Shaping a nanobody against a bacterial regulatory protein

Near the end of the target chain, a glutamate sits on a helix and offers its negative charge to a loop of the binder. The target is a regulatory protein from Gammaproteobacteria, possibly just one domain of it, and the binder is a 116-residue nanobody. All the complexes here are models, and every binding outcome is a prediction drawn from them.

The target sequence: MNPVEFAVNAVGGQTAAAKICGKSAVAVWKWVQNGRLPRTEYTGKTKYSKLLAEHSNGRFTEKWLLQAANPDKELV

The starting nanobody: EVKLVESGGGLVQPGGSLRLSCAASGSISNLFSTGWYRQTPGKQRDLVADIIGLTDKNYGDSVKGRFTISRDNTKNTVYLQMNSLKPEDTAVYYCYGRLGSYTKYWGQGTQVTVSS

Structure prediction before any mutation:
């Protein structure tokens, strides 16, 4: 289970995560398949990780998700 | 990078207790998961327990109710409290951490032997 899949499951699944983030279910499905959030999340232009963390009942934080779901951090 | 060092292994009688510690050289609060695997000779490493995120804890079926994982982020340390030990708990116990999707860190291992 990749970190994006963990976060999406924690908020109630792909449809719930899509509603929380204001995105389509297909967009969230792609995040899970790719194991990463959109590039805009890592540049700070979007706040999907904050929205997901706020609905996680404290199971993770925005900072945790950004770091765990950042594949570029693992490649360096 | 994260370096993991285990301590607390040893010889204990059946029914006894041990507490394993895993000290990390870097922050463990930002890892996807941290925890413990164990291995007997000739077998794959088996999950004993882990922590994912802030609060999610998982245990292998054979240790549920007897082992407790905990984490102290201020000490960068993960603990495994092992109660009601059985001979089948005899193994090398490895601390591990997972950064995200791919990168894993392993400790050197500590021997736990449960024997009368």
């Amino acid at each position: 289970m990749n970190p994006v899949e963990f976060a999406v499951n924690a908020v109630g699944g792909q449809t719930a995560a899509a509603k929380i983030c204001g995105k389509s279910a297909v967009a969230v499905w792609k995040w899970v398949q790719n194991g990463r959030l959109p590039r805009t999340e890592y540049t700070g232009k979007t706040k999907y990780s904050k929205l997901l963390a706020e609905h996680s009942n404290g199971r993770f934080t925005e900072k945790w998700l950004l770091q765990a779901a950042n594949p570029d951090k693992e490649l360096v | 990078e994260v370096k993991l060092v285990e301590s607390g292994g040893g010889l204990v009688q059946p029914g006894g207790s041990l507490r394993l510690s895993c000290a990390a050289s870097g922050s463990i609060s930002n890892l996807f998961s941290t925890g413990w695997y164990r291995q007997t000779p000739g077998k794959q490493r088996d999950l004993v327990a882990d922590i994912i995120g802030l609060t999610d804890k998982n245990y292998g079926d054979s240790v549920k109710g007897r082992f407790t994982i905990s984490r102290d982020n201020t000490k960068n340390t993960v603990y495994l409290q092992m109660n009601s030990l059985k001979p089948e708990d005899t193994a090398v116990y490895y601390c591990y951490g997972r950064l995200g999707s791919y990168t894993k860190y392993w400790g050197q291992g500590t021997q736990v032997t449960v024997s009368s």

Numbering runs sequentially along each chain and follows no antibody scheme. The target's glutamate is E74, and it hydrogen bonds with the binder's CDR3 loop. In CDR1, the binder's F32 rests on a hydrophobic patch that includes the target's P3, F6 and W64, while CDR2 lies along the target's loop from R59 to T61. Every edit is to the binder, and each design is made from and compared with the best so far, the incumbent.

What happens with I52V in CDR2 and Y102R in CDR3? The design ranks lower. Valine still reaches the target's F6, and arginine keeps the backbone hydrogen bond to E74 but loses the tyrosine's packing against it. An opposite charge might seem ideal here, yet no salt bridge appears. Either edit could be responsible.

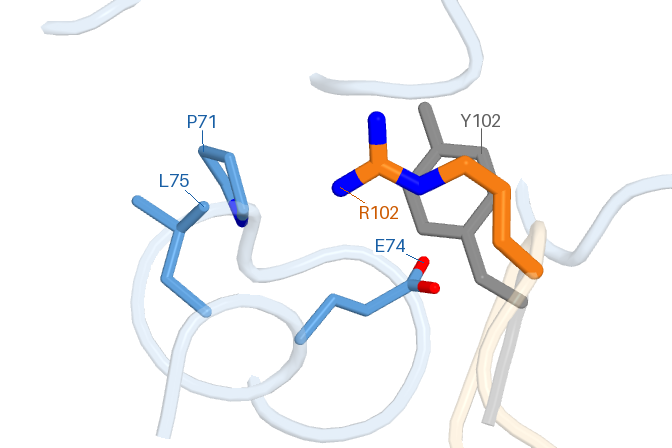
Y102R near the target's P71, E74 and L75, with the old side chain in gray, the new one in orange and target residues in blue. The close-ups each come from a single predicted structure, whose polar contacts are dashed; the text follows the consensus of the predictions, so the two can differ.

How do F32L in CDR1 and L54A in CDR2 fare? They rank far lower, with no reliable placement of the binder. F32 had touched the target's N2, P3, F6, W64 and A68, and L54 had covered R59 through T61. Shrinking both probably removes too much hydrophobic surface, though their shares cannot be separated.

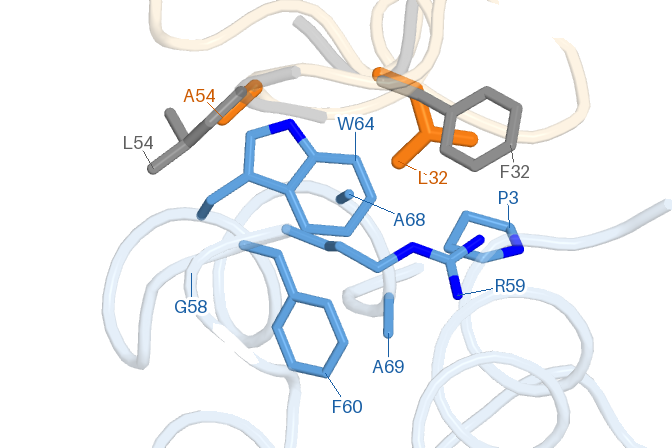
F32L and L54A laid onto the earlier design's pose, near the target's P3, R59, F60 and W64.

What about D56T in CDR2? This ranks higher and becomes the incumbent. The aspartate had formed a salt bridge with the target's R59 while lying against F6, and threonine keeps only the F6 contact. A small neutral side chain may suit that aromatic neighbor well enough to outweigh the lost bridge.

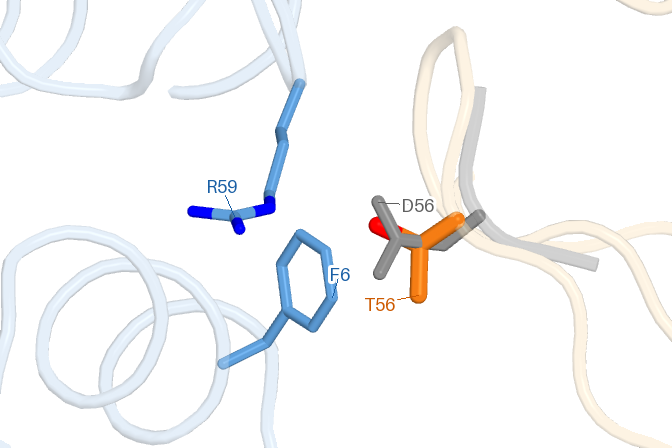
D56T beside the target's F6 and R59.

Where does S101N in CDR3 land? It ranks about level, so serine stays. Asparagine preserves the backbone hydrogen bond to the target's E74, and also touches G35 and bonds to its backbone. The added contacts bring no evident benefit.

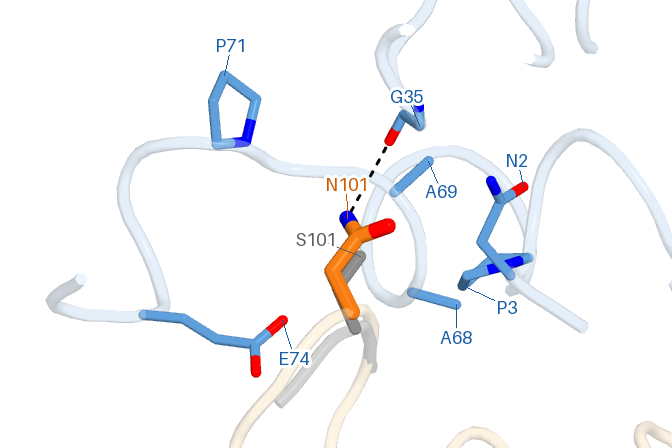
S101N with the target's G35, P71 and E74.

What does L31F do in CDR1? The design ranks higher and takes over as incumbent. Both residues hydrogen bond to the target's W64 through their backbone, and the new ring makes no contact of its own. Elsewhere, the binder's N30 gains hydrogen bonding to Q67 and Y102 reaches L75, while F32 lets go of A68. The benefit may be indirect, through how the loop sits.

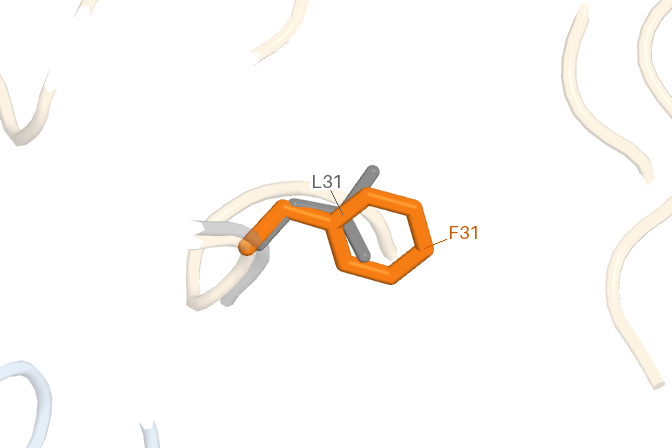
L31F, with no target residue close enough to be drawn.

How does N30S in CDR1 go with S101R in CDR3? The pair ranks lower. Serine still touches and bonds to the target's Q67, and arginine keeps the backbone bond to E74 while adding one to the backbone of N34. The binder's Y102 loses contact with L75, which may matter, but neither edit can be singled out.

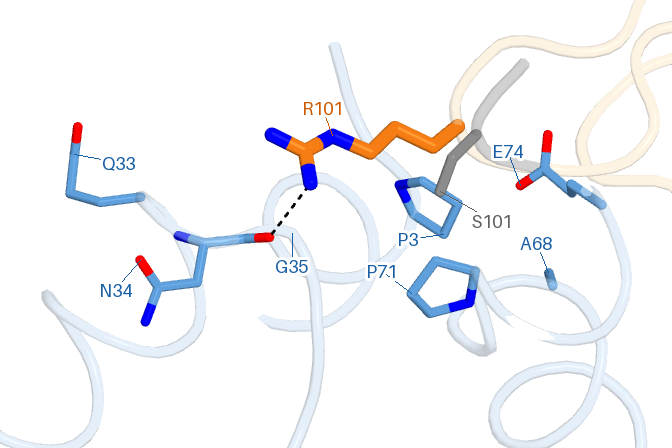
S101R near the target's N34, G35 and E74.

What comes of Y102H? It ranks far lower. The incumbent's tyrosine lies against the target's P71, E74 and L75 and bonds to E74 through its backbone, whereas histidine only grazes E74. The smaller, more polar ring seems a poor match for a surface lined by proline and leucine.

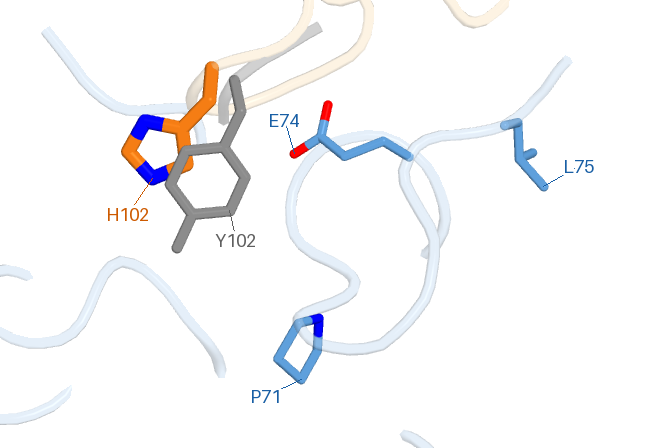
Y102H beside the target's P71, E74 and L75.

How does L54I compare? The ranking is essentially unchanged, and leucine stays. Isoleucine keeps the backbone-to-backbone hydrogen bond with the target's R59 and the packing against F60 and T61, trading contact with W64 for R59. A hydrophobic side chain of the same size apparently serves as well.

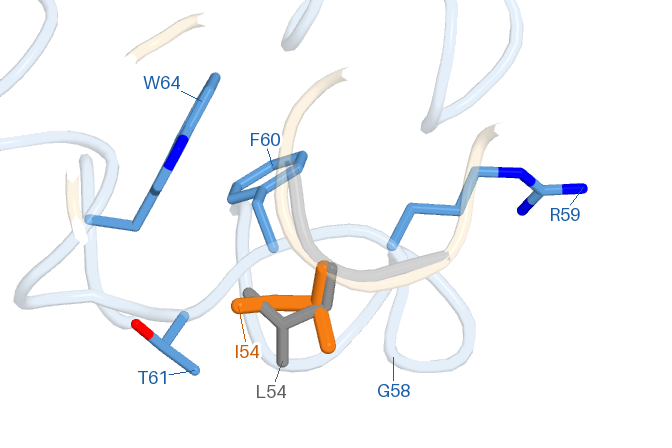
L54I along the target's R59, F60, T61 and W64.

And T56I? This design ranks far lower. Isoleucine still touches the target's F6, but the binder shifts: CDR3 picks up N2 and G35, while CDR1 loses its hydrogen bonds to Q67 and W64. Since threonine outranks both aspartate and isoleucine, the position seems to want something neutral but compact.

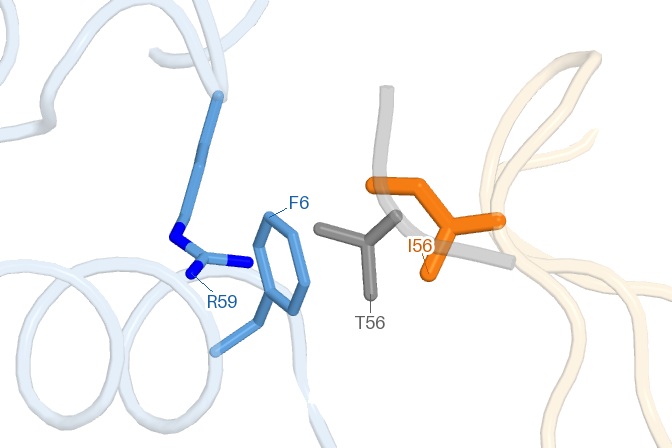
T56I beside the target's F6 and R59.

What follows from S29M in CDR1 with R98T in CDR3? The ranking drops far lower, and the model cannot settle on a binding position. S29 had only brushed the target's W64, while R98 had hydrogen bonded to the backbone of M1. Threonine is probably too short for that bond, though the edits are not tested apart.

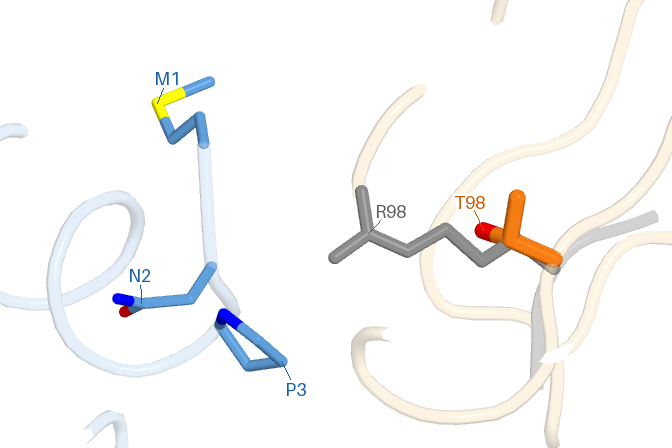
R98T near the target's M1, N2 and P3.

What if CDR3 takes L99I and G100E? The result ranks far lower, with no dependable pose. L99 had leaned on the target's E74, and the backbone of G100 had bonded to it. Glutamate brings a like charge close to E74 and removes glycine's flexibility, a plausible problem, although the branched isoleucine could contribute.

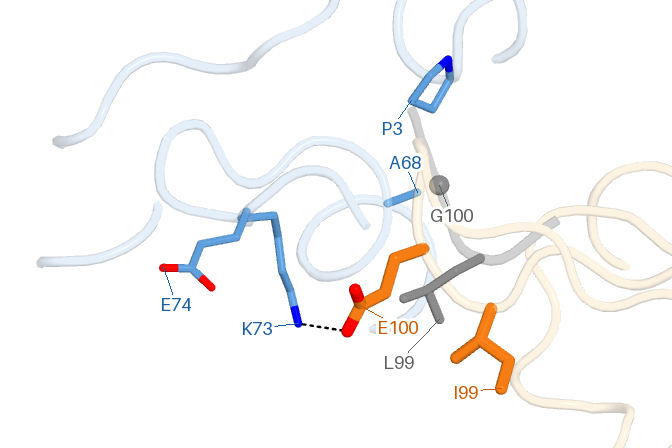
L99I and G100E near the target's K73 and E74.

How do L54F and T55M work out in CDR2? Together they rank far lower. Phenylalanine holds the backbone bond to the target's R59 and exchanges contact with F60 for R59, while methionine lies against G58 and R59, which threonine had hardly reached. The pair may be too bulky, but the contacts do not explain so large a fall.

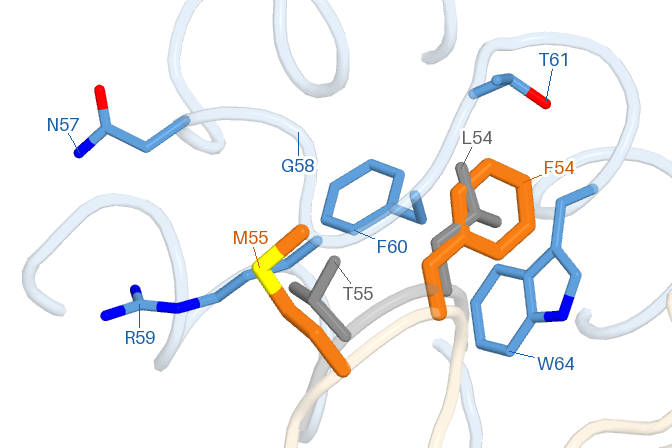
L54F and T55M along the target's G58, R59, F60, T61 and W64.

What is the effect of G53M, also in CDR2? It ranks far lower. Glycine had sat at the fringe of the target's R59 and W64, and methionine presses against F6 and W64. The binder moves, gaining contacts with M1 and N2 and losing the CDR1 bonds to Q67 and W64. There seems to be no room for a long side chain in the original pose.

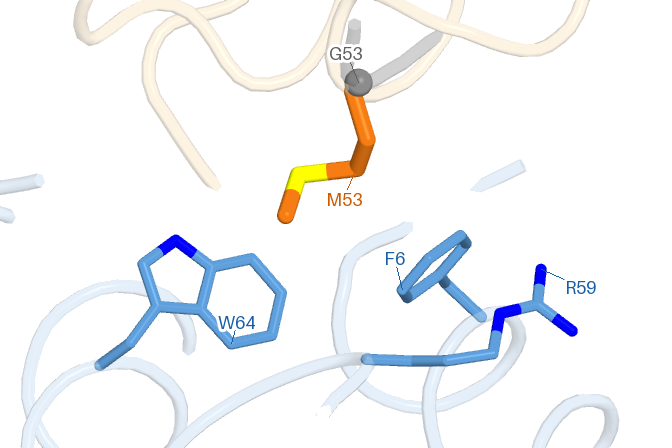
G53M near the target's F6, R59 and W64, with the old binder laid onto the new pose.

Where do I52F and Y102L leave things? They rank far lower, and the modeled placement is uncertain. I52 had rested on the target's F6, and Y102 on P71, E74 and L75. A ring may crowd the first spot, or leucine may cover too little of the second.

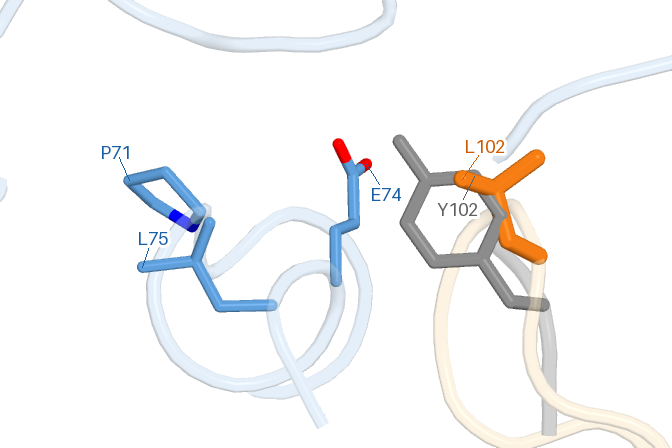
Y102L beside the target's P71, E74 and L75.

How does S29E in CDR1 combine with L54M in CDR2? This design ranks higher and is the new incumbent. Glutamate, like serine, only skims the target's W64. Methionine keeps the backbone bond to R59 and touches R59, F60, T61 and W64 together, while the binder's N30 now bonds to Q67 through its backbone in place of its side chain. Methionine's flexible reach is a plausible explanation, but the credit belongs to the pair.

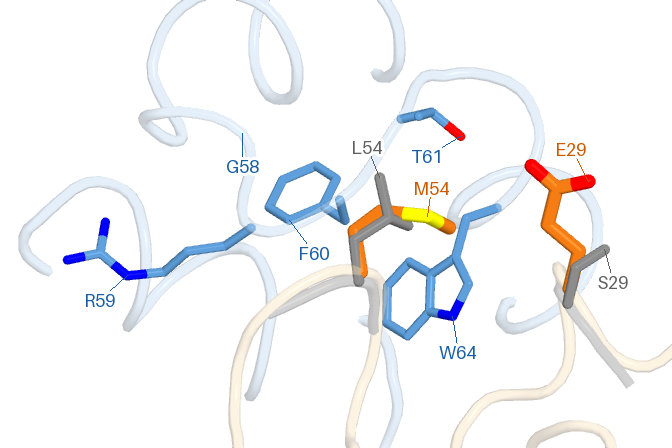
S29E and L54M with the target's R59, F60, T61 and W64.

What about Y102F? It ranks about even, so tyrosine remains. Phenylalanine reproduces the packing against the target's P71, E74 and L75 and the backbone bond to E74. Set beside the histidine result, this suggests that the six-membered ring matters and the hydroxyl is dispensable.

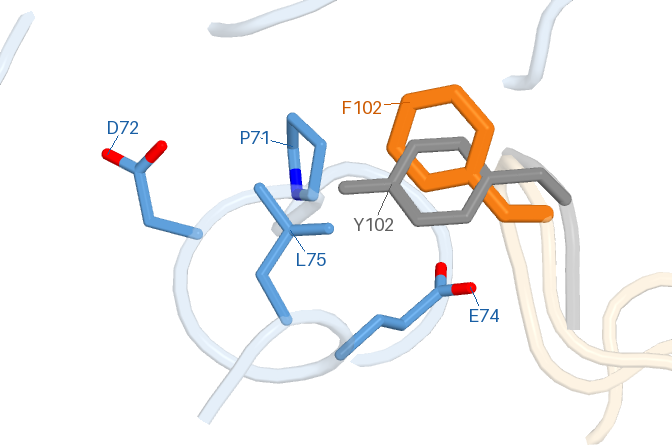
Y102F beside the target's P71, E74 and L75.

What do M54V and L99F bring? The design ranks far lower. Valine keeps the backbone bond to the target's R59 but no longer reaches T61 or W64. Phenylalanine adds K73 to its E74 contact, while the binder's Y102 comes away from P71 and L75 and N30 loses its bond to Q67. With losses in all three loops, either edit may be at fault.

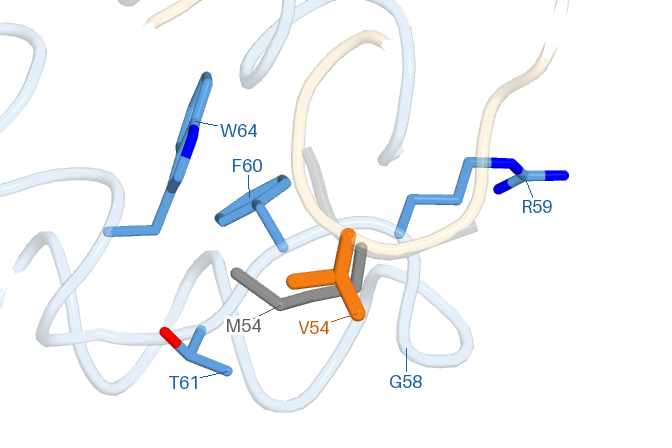
M54V along the target's R59, F60, T61 and W64.

How does CDR3 respond to S101P and T103G? The pair ranks far lower. Proline has no backbone NH to offer the target's E74 and only brushes A68 and N70. Glycine loses threonine's backbone and side-chain bonds to E74. The binder's Y102 also gives up its E74 bond and L75 contact, and N30 its bond to Q67. Together the edits appear to dismantle much of the hold on the glutamate.

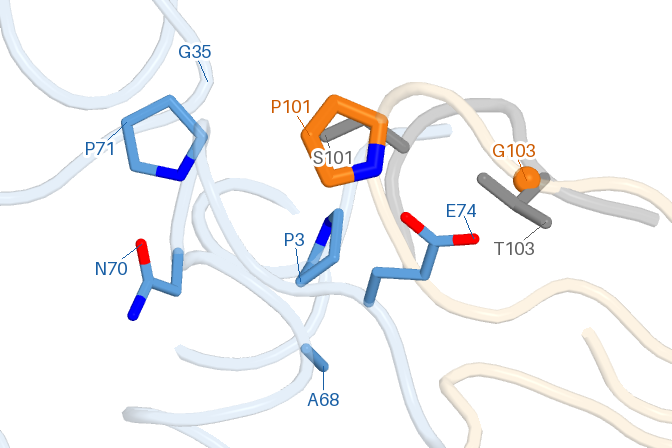
S101P and T103G near the target's A68, N70 and E74.

What happens with S101D? It ranks far lower. The backbone bond to the target's E74 disappears, leaving aspartate in faint contact with N2 and P3. The binder's Y102 also loses P71, and N30 its bond to Q67. Because the similarly sized asparagine was tolerated in an earlier design, repulsion from E74 is the likely cause.

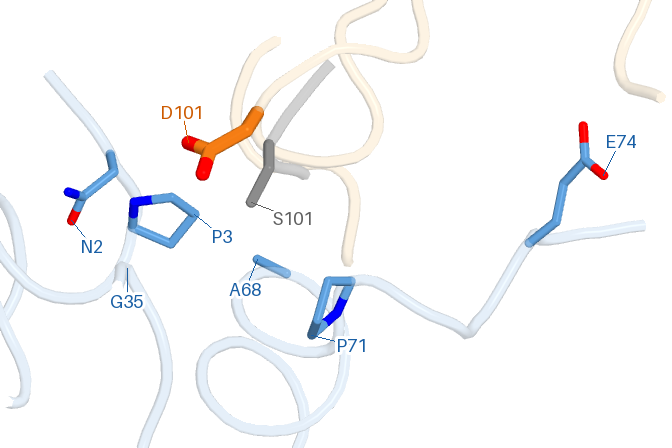
S101D near the target's N2, P3 and E74.

The best design overall carries S29E, L31F, L54M and D56T. It ranks far higher than the start, and its interface is predicted with confidence.

The final sequence: EVKLVESGGGLVQPGGSLRLSCAASGSIENFFSTGWYRQTPGKQRDLVADIIGMTTKNYGDSVKGRFTISRDNTKNTVYLQMNSLKPEDTAVYYCYGRLGSYTKYWGQGTQVTVSS

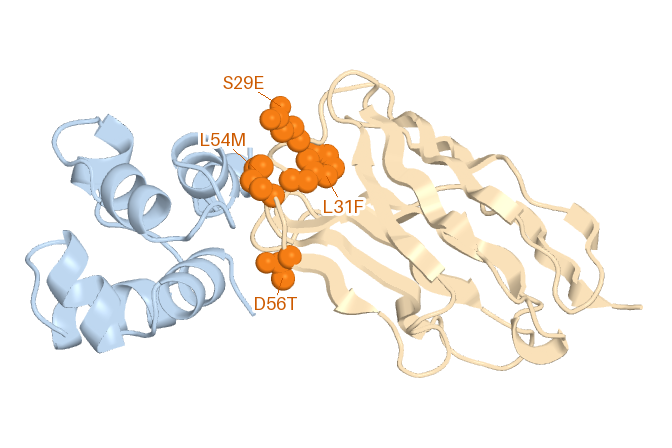
The whole final complex, with the target in pale blue, the binder in pale orange and the side chains that differ from the start as orange spheres.

So what does this target want? Around its E74, the predictions favor a CDR3 that offers backbone hydrogen bonds from G100 through T103, along with the hydroxyl of T103. Binder position 101 does well with a small neutral polar residue, and 102 with tyrosine or phenylalanine to cover the target's P71 and L75. The flanking R98 and L99 stay in place, though neither is tested alone.

At the target's P3, F6 and W64, the favored design keeps the binder's F32 and I52, with glycine at 53 and a compact, neutral threonine at 56. Position 54 suits a medium-sized hydrophobic side chain (methionine, leucine or isoleucine), with its backbone bonded to the target's R59. In CDR1, phenylalanine is favored over leucine at 31, and the hydrogen bonds from N30 to Q67 and from F31 to W64 are worth preserving.

The predictions argue against negative charge near E74, histidine at binder position 102, and added bulk at 53 or 56, where new contacts come at the price of a shifted pose and the loss of those CDR1 bonds.